# Fitting an antibody to the EIIB domain of a glucose transporter

The target was the EIIB type-1 domain of the PTS system glucose-specific EIICB component from Salmonella typhimurium.

Target sequence: SEMAPALVAAFGGKENITNLDACITRLRVSVADVAKVDQAGLKKLGAAGVVVAGSGVQAIFGTKSDNLKTEMDEYIRNS

Starting antibody Fv, with heavy (HC) and light (LC) chains each numbered sequentially: VH: QVQLVQSGAEVKKPGASVKVSCKASGYTFTDYFINWMRQAPGQGLEWMGWILPRIDKRTYADKFQGRVTFTLDTSISTAYMELSRLRSDDTAVYYCARDLGPLTFEGFGYWGQGTLVTVSS VL: DVVMTQSPLSLPVTLGQPASISCRSSQSLLEFDGNNYLHWYLQKPGQSPQLLIYLASNRASGVPDRFSGSGSGTDFTLKISRVEAEDVGVYYCMQSENELATFGQGTKLEIK

Predicted structure:
């Protein structure tokens, strides 16, 4: 879907993502530069909240988080 | 001040259900995980699951799946735990606890006073 | 499921002496953000549990600095530098990976 490219961009692009994972309620993303993360954009894309600690960014997408992680992994691999 | 006040002790017969309330105050109720634990007499702590009101999601520990239900009344900042088909080994003190930070799952920073549920014939 | 194993299960200590409690997990608790999702609680006699240490090494608000946590991955330690009478109770470790939680069995600390 169109969601994966937009999410990768909101995290600052594929080069900014150093680790991508998901849990029950959220995407759990490590980034090289937190300043490149568009937190408002993540909320516009449907995140119920965004938590930032150090280089870790958590975007709360609920039960669809695992599917979004999979789509983002595929997008990053093919781009 | 963050406070979690639980409903009073209950005595139940096997086969019944119990519903324990946990009324929260002093913080934004919808932003924090509420976890439920129990502790049988003389035993250790056992995690039962959580509810996150912000996204209306809940998870139950495998042992309790199918017998426990977590619900909310956000208008009065109250969480509920209902355990059905009670057995004598469900006798325990039941606790609610709030996570330390908003939208985090990083340790249970605030605990209710506990609710003793006794299941006996 | 993650299994948490504490040792010792019973810990008699002389007042003023150090104490150490071990907690092991069946899998690494080190997460994407560099934190270990391992927490320590104290349950004093007749009371609700209280958080002592979160994310392996951070003291919760109001916890005296004689309590410290350390470890990474699968092996974690809670240390009390000088045991006081108020430290009596049962200590639990708890993992919280992937928004699921598991407690250790508990370690009962007593003054001998």
């Amino acid at each position: 879907s169109e969601m994966a490219p937009a999410l990768v961009a909101a995290f600052g692009g594929k080069e900014n993502i150093t680790n991508l994972d998901a849990c029950i309620t959220r995407l759990r993303v490590s980034v090289a530069d937190v300043a490149k993360v568009d937190q408002a954009g993540l909320k516009k894309l449907g995140a119920a909240g965004v938590v930032v600690a150090g280089s870790g960014v958590q975007a709360i997408f609920g039960t669809k988080s695992d599917n979004l992680k999979t789509e983002m992994d595929e997008y990053i691999r093919n781009s | 001040q963050v406070q979690l006040v639980q409903s009073g002790a209950e005595v139940k017969k096997p086969g019944a259900s119990v519903k324990v309330s946990c009324k929260a105050s002093g913080y934004t109720f919808t932003d924090y995980f509420i976890n439920w634990m129990r502790q049988a007499p003389g035993q250790g702590l056992e995690w039962m699951g959580w509810i996150l009101p912000r996204i209306d999601k809940r998870t139950y520990a495998d042992k309790f799946q199918g017998r426990v239900t977590f619900t909310l009344d956000t208008s009065i900042s109250t969480a509920y735990m209902e355990l059905s088909r009670l057995r004598s080994d469900d006798t325990a003190v039941y606790y609610c606890a709030r996570d330390l930070g908003p939208l985090t799952f990083e340790g249970f920073g605030y605990w209710g006073q506990g609710t003793l549920v006794t299941v006996s014939s | 499921d993650v299994v948490m194993t504490q040792s010792p299960l019973s810990l008699p200590v002389t007042l003023g002496q150090p104490a150490s409690i071990s907690c092991r997990s069946s899998q690494s608790l080190l997460e994407f953000d560099g934190n270990n999702y391992l927490h320590w609680y104290l349950q004093k006699p007749g009371q609700s549990p209280q958080l002592l240490i979160y994310l392996a090494s951070n003291r919760a608000s109001g916890v005296p600095d004689r309590f410290s946590g350390s470890g990474s991955g699968t092996d974690f330690t809670l240390k009390i530098s000088r045991v006081e009478a108020e430290d009596v109770g049962v200590y639990y470790c708890m993992q919280s990976e992937n928004e699921l939680a598991t407690f250790g069995q508990g370690t009962k600390l007593e003054i001998k």

Nothing was measured in a lab: every structure and every outcome came from computational prediction.

## The light chain loops and HC I55

Round 1 tried LC E31→L in CDR-L1, where the glutamate formed a salt bridge with target R28. Set against the parent, the best design so far, the variant was predicted to be an equivalent binder and was not kept. The leucine only grazed R28. LC F32 shifted from target R28 and V29 toward D21, while LC E99 gained a hydrogen bond to the backbone of target I24. Gains and losses may have cancelled out.

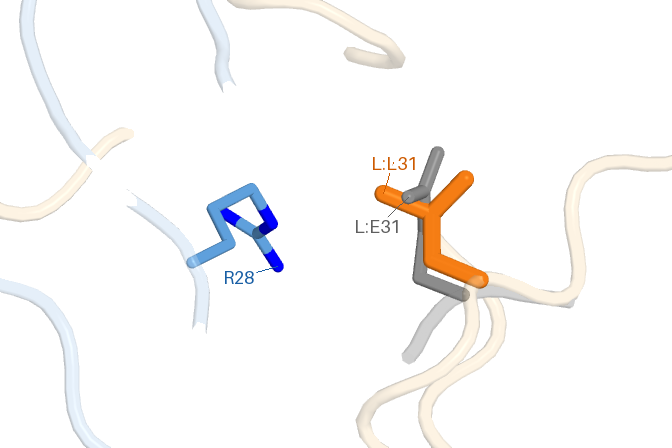
LC E31→L beside target R28, with the old side chain in gray, the new one in orange and the target in blue. Each close-up shows one of several predicted models, with close polar atoms joined by dashes; some don't hold up in repeat predictions, and the text doesn't count them.

Round 2 made HC I55→V, shortening a CDR-H2 side chain that rested against target T25 and I60. The modelled interface was plausibly far less stable. No reliable pose emerged, so the new contacts were unknown, but valine may have been too short to fill the space between those two residues.

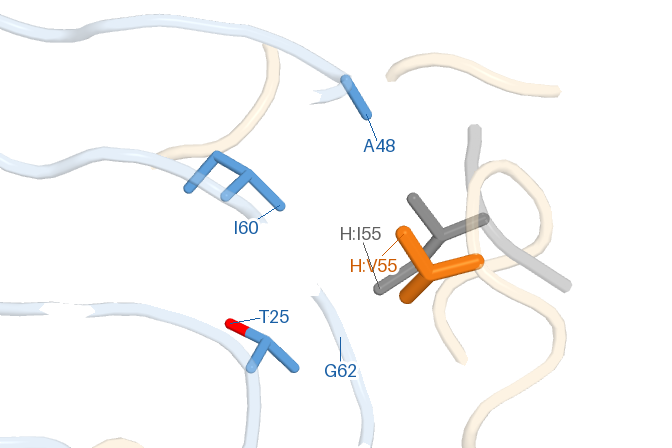
HC I55→V with target T25, A48, I60 and G62.

In round 3, LC E99→D altered CDR-L3. The glutamate lay against target C23 and T25, hydrogen-bonded to both the backbone and side chain of T25, and formed a salt bridge with R26. Checked in silico, the mutation looked like a major downgrade, and the antibody could not be placed with confidence. Aspartate has the same charge but is one carbon shorter, which suggested that reach mattered here.

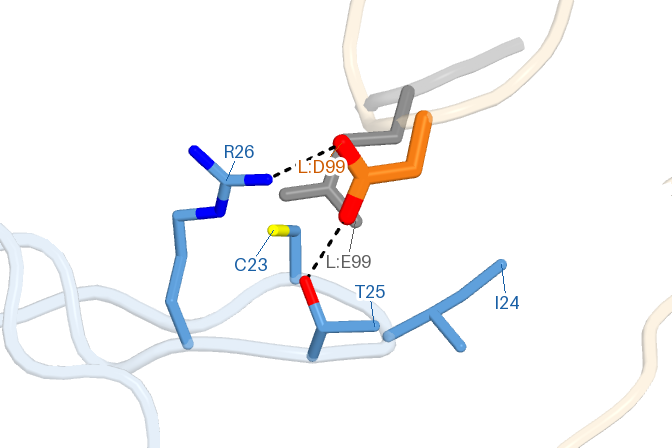
LC E99→D with target C23, I24, T25 and R26.

Round 4 tested LC F32→L. The ring covered target R28, V29, G56 and Q58, and the residue's backbone hydrogen-bonded to S30. The variant was predicted to bind worse. Leucine kept that bond but leaned on target N19 instead, and LC E31 lost its salt bridge and ended up near the like-charged target D21. A flat ring probably suited these strands better than a smaller, branched side chain.

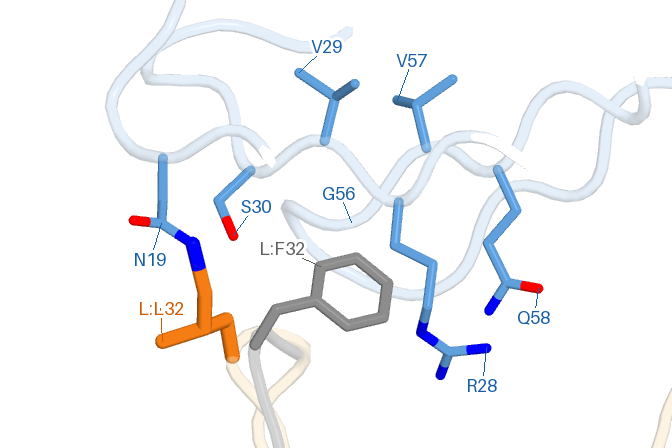
LC F32→L with target N19, R28 to S30 and G56 to Q58.

## Around target I24, T25 and the nearby arginines

Round 5 introduced HC T59→I, at a CDR-H2 position that only brushed target I24. The likely effect was binding neither stronger nor weaker, so the parent stayed. Isoleucine did settle against I24, but more nonpolar contact apparently added little at a residue already met by HC W50 and LC L100.

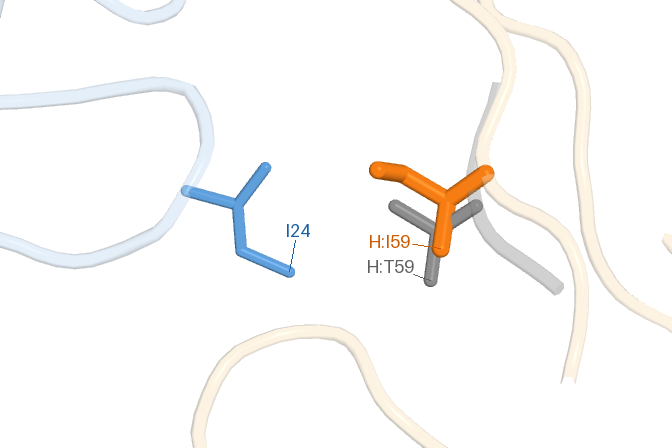
HC T59→I beside target I24.

Round 6 returned to the isoleucine against target T25 and I60, with HC I55→H. Compared with the parent, the variant was predicted to be a far weaker binder. Its pose was too uncertain to interpret. Taken with the valine result, this suggested that the site needed isoleucine's size and nonpolar shape, which a polar ring could not reproduce.

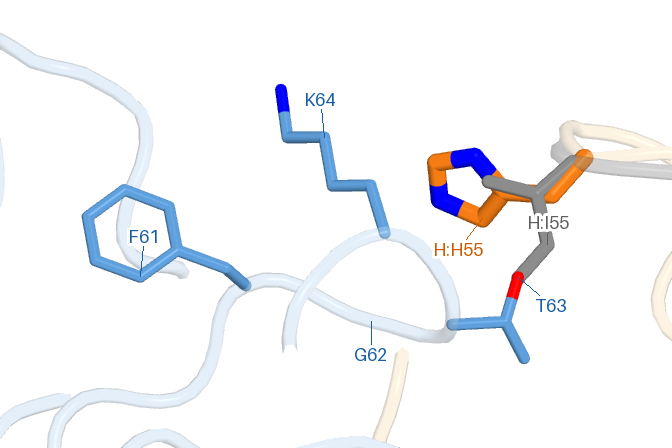
HC I55→H, with the old binder laid onto the new pose, near target F61, G62, T63 and K64.

In round 7, LC L100→M replaced a CDR-L3 leucine that sat against target I24. The computed interface was plausibly as stable as before, and the mutation was dropped. Methionine held the same contact, and LC N98 picked up a hydrogen bond to target R28 without evident benefit. Either hydrophobic side chain seemed adequate for covering I24.

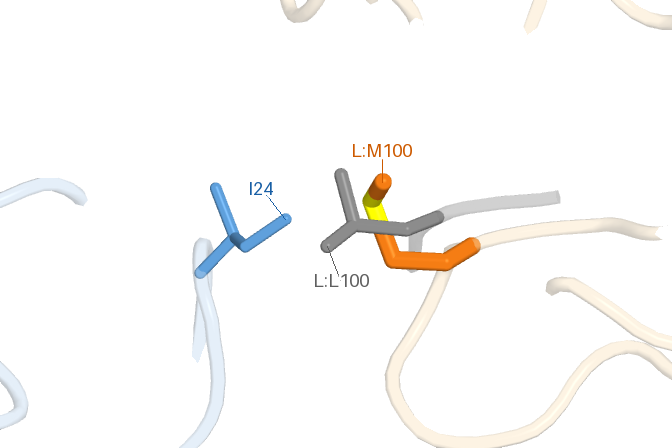
LC L100→M beside target I24.

Round 8 made LC Y37→W, enlarging a CDR-L1 ring that had only glancing contact with target R28 and Q58. In silico, it looked like a severe downgrade. There was no trustworthy pose to explain why, although the bulkier indole may have crowded the neighboring loops.

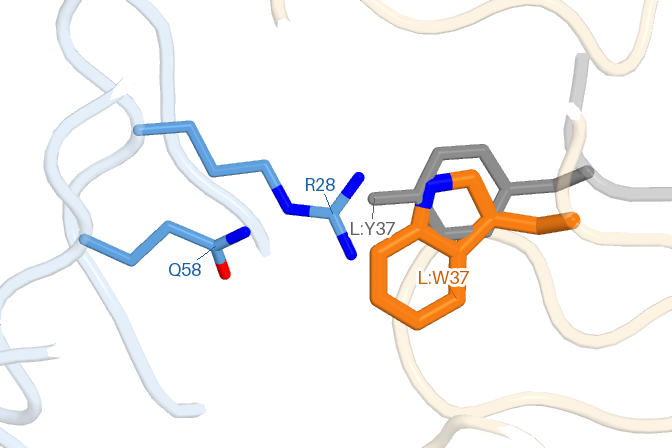
LC Y37→W with target R28 and Q58.

## The heavy chain's first two loops

Round 9 tried HC F33→Q in CDR-H1, where the phenylalanine just reached target R26. The variant was predicted to bind worse, and its position on the target was unresolved. So faint a contact did not account for the loss; perhaps the ring also supported the antibody's own binding surface.

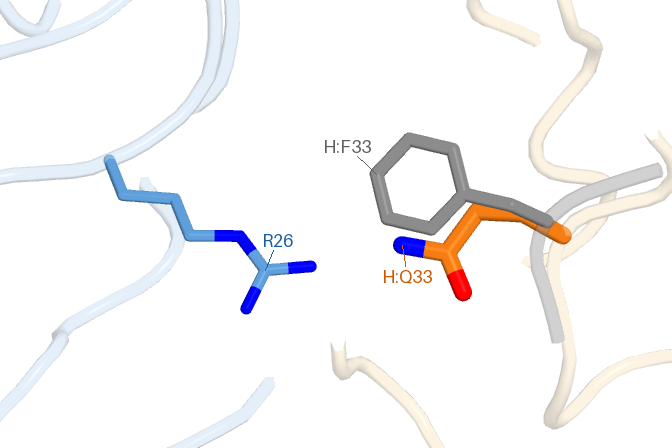
HC F33→Q beside target R26.

Round 10 tested HC K57→L, at a CDR-H2 lysine that lay against target T63. The expected effect was stronger binding, and this variant became the parent. Leucine touched the same threonine, so the contacts alone did not explain the gain. The lysine had made no salt bridge to the target, and leucine may have offered similar packing without the cost of partly burying a charge.

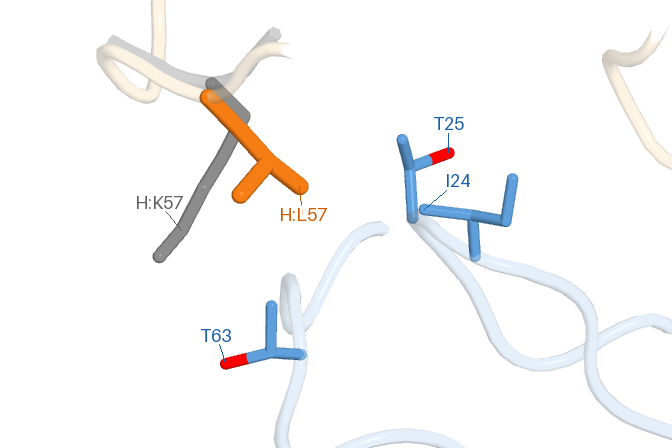
HC K57→L with target I24, T25 and T63.

In round 11, HC R54→I removed an arginine that hydrogen-bonded to the backbone of target A48. Set against the new parent, it was an equivalent binder in the prediction and was not carried forward. Isoleucine scarcely reached A48, HC L103 lost contact with target I60, and LC F32 slid from target R28 and V29 toward N19 and D21. The arginine's hydrogen bond appeared to be dispensable.

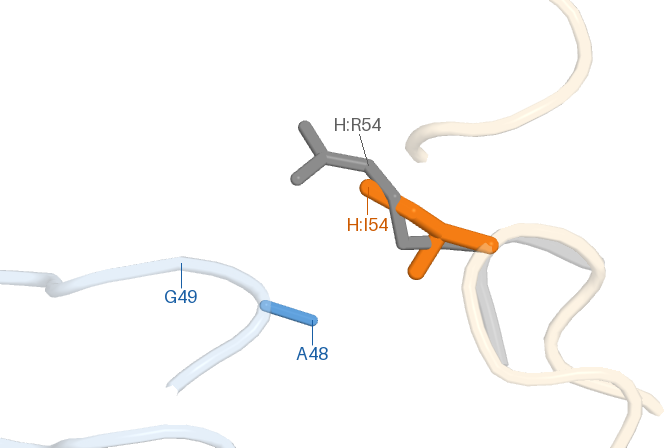
HC R54→I with target A48 and G49.

Round 12 repeated HC F33→Q, now in a parent where the ring pressed against target T25. The modelled interface was plausibly much less stable. Glutamine only skimmed target R26. HC I55 and L57 found new contacts, but I55 came away from target T25 and HC W50 from I24. The phenylalanine probably organized a cluster of nonpolar side chains around this target loop, which would fit round 9 as well.

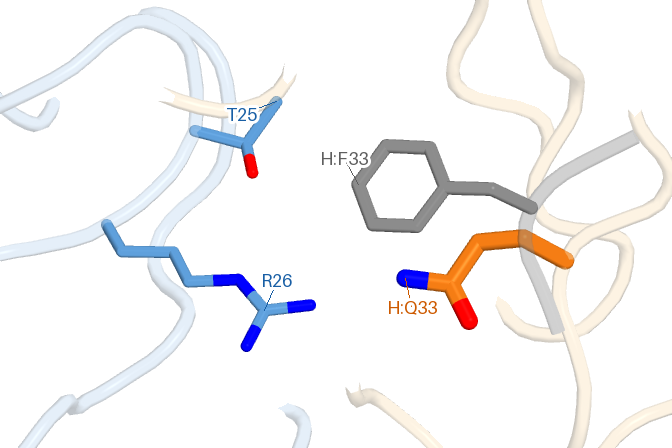
HC F33→Q with target T25 and R26.

Round 13 made HC R54→K, keeping the positive charge on the residue that hydrogen-bonded to the backbone of target A48. The variant was predicted to bind slightly better, and the mutation joined HC K57→L in the parent. Lysine rested against A48 without the hydrogen bond. Its slim, flexible chain may have fitted there a little more easily than either arginine or isoleucine.

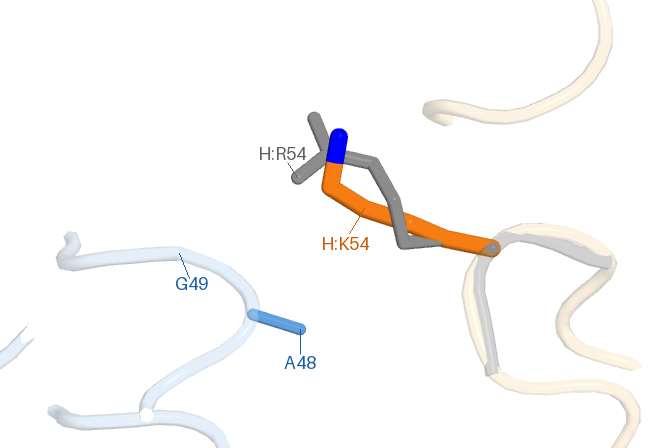
HC R54→K with target A48 and G49.

## CDR-L1 and the two CDR3 loops

Round 14 revisited LC E31→L on the parent carrying both HC mutations, where the glutamate still formed its salt bridge with target R28. The predicted effect was stronger binding, and the variant became the parent. This time leucine packed against R28, and LC F32 kept its place. LC E99 again gained a hydrogen bond to the backbone of target I24.

Arginine has a nonpolar stem as well as a charged tip, so leucine can be a reasonable partner. The difference from round 1 suggested that the swap paid off only when the surrounding packing held, although how the HC mutations helped was unclear.

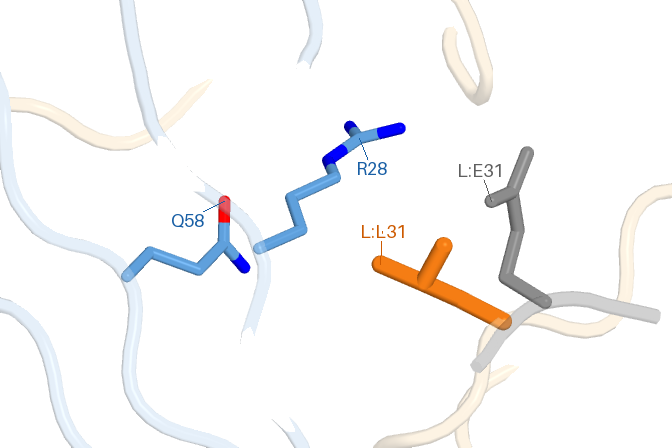
LC E31→L with target R28 and Q58.

Round 15 tried HC P102→G in CDR-H3, where the proline lightly touched target V51. Against the parent, it was computed to be a weaker binder. Glycine made no consistent target contact. HC T104 took over at V51, but HC F33 lost target T25, and HC I55 lost both T25 and I60. Proline's rigidity had probably helped hold the heavy chain loops in position.

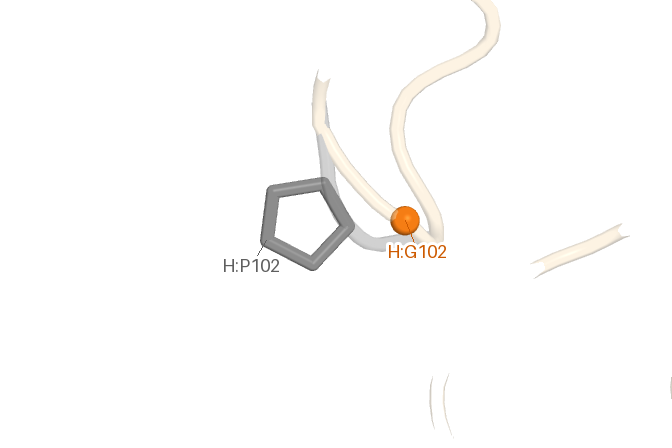
HC P102→G, with no target residue close enough to be drawn.

In round 16, LC F32→R replaced the ring that now spanned target R28, V29, S30, G56 and Q58. The predicted interface was plausibly less stable. Like leucine before it, arginine left that patch for target N19. LC D33 gained a salt bridge and LC Y37 a hydrogen bond to target R28, while LC E99 lost its bond to the backbone of target I24. The added polar contacts apparently could not make up for the aromatic packing.

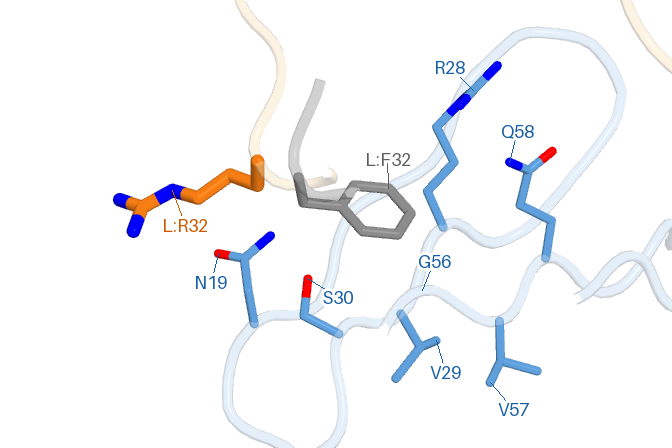
LC F32→R with target N19, R28 to S30 and G56 to Q58.

Round 17 retested LC E99→D. Here the glutamate lay along target C23, I24 and T25, hydrogen-bonded to the I24 and T25 backbones and the T25 side chain, and paired with R26. Checked in silico, the mutation looked like a large downgrade. Aspartate kept the bond to the T25 side chain and formed salt bridges with both target R26 and R28, but it lost both backbone bonds. HC I55 also lifted off target T25 and I60. Reaching the loop's backbone seemed to matter more than an extra charge pair.

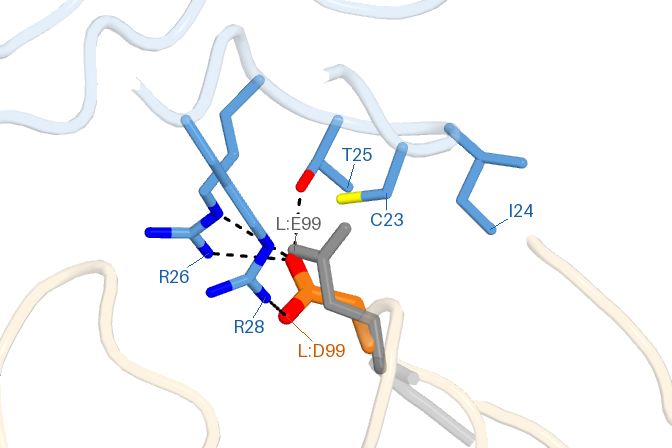
LC E99→D with target C23, I24, T25, R26 and R28.

## The whole interface

The best design carried HC R54→K/HC K57→L/LC E31→L. It was predicted to bind far better than the starting antibody, with a confidently modelled interface.

Its sequence: VH: QVQLVQSGAEVKKPGASVKVSCKASGYTFTDYFINWMRQAPGQGLEWMGWILPKIDLRTYADKFQGRVTFTLDTSISTAYMELSRLRSDDTAVYYCARDLGPLTFEGFGYWGQGTLVTVSS VL: DVVMTQSPLSLPVTLGQPASISCRSSQSLLLFDGNNYLHWYLQKPGQSPQLLIYLASNRASGVPDRFSGSGSGTDFTLKISRVEAEDVGVYYCMQSENELATFGQGTKLEIK

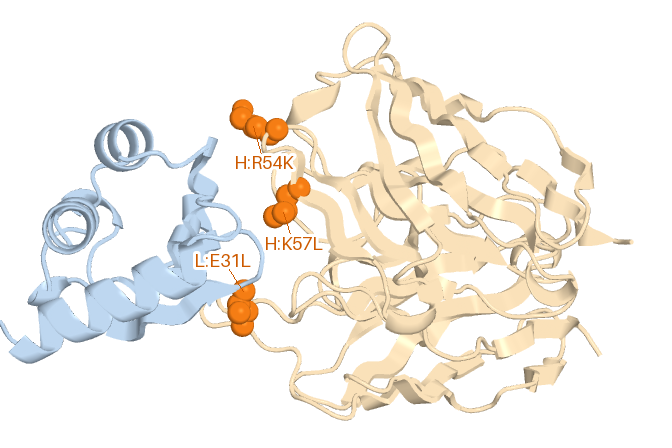
The whole final complex, with the target in pale blue, the binder in pale orange and the side chains that differ from the start as orange spheres.

The predictions favored a close grip on target C23 to R26. That called for glutamate at LC 99, long enough to reach the loop's backbone while pairing with R26, along with phenylalanine at HC 33 against target T25 and isoleucine at HC 55 between T25 and I60. Leucine or methionine served at LC 100, over target I24. HC W50 and L103 also held this region, though neither was mutated.

On the target's strands, the preferred binder laid an aromatic ring at LC 32 across R28 to S30, G56 and Q58. With the HC mutations in place, leucine was favored at LC 31 against target R28, which formed a salt bridge with LC E97 in the best design. Elsewhere the predictions preferred leucine at HC 57 against target T63 and, slightly, lysine at HC 54 against target A48.

The changes they disfavored were shortening LC E99, shrinking HC I55 or making it polar, removing the rings of HC F33 or LC F32, enlarging LC Y37 and loosening HC P102. Those last two residues hardly touched the target, so a lack of contacts did not make a position safe to change.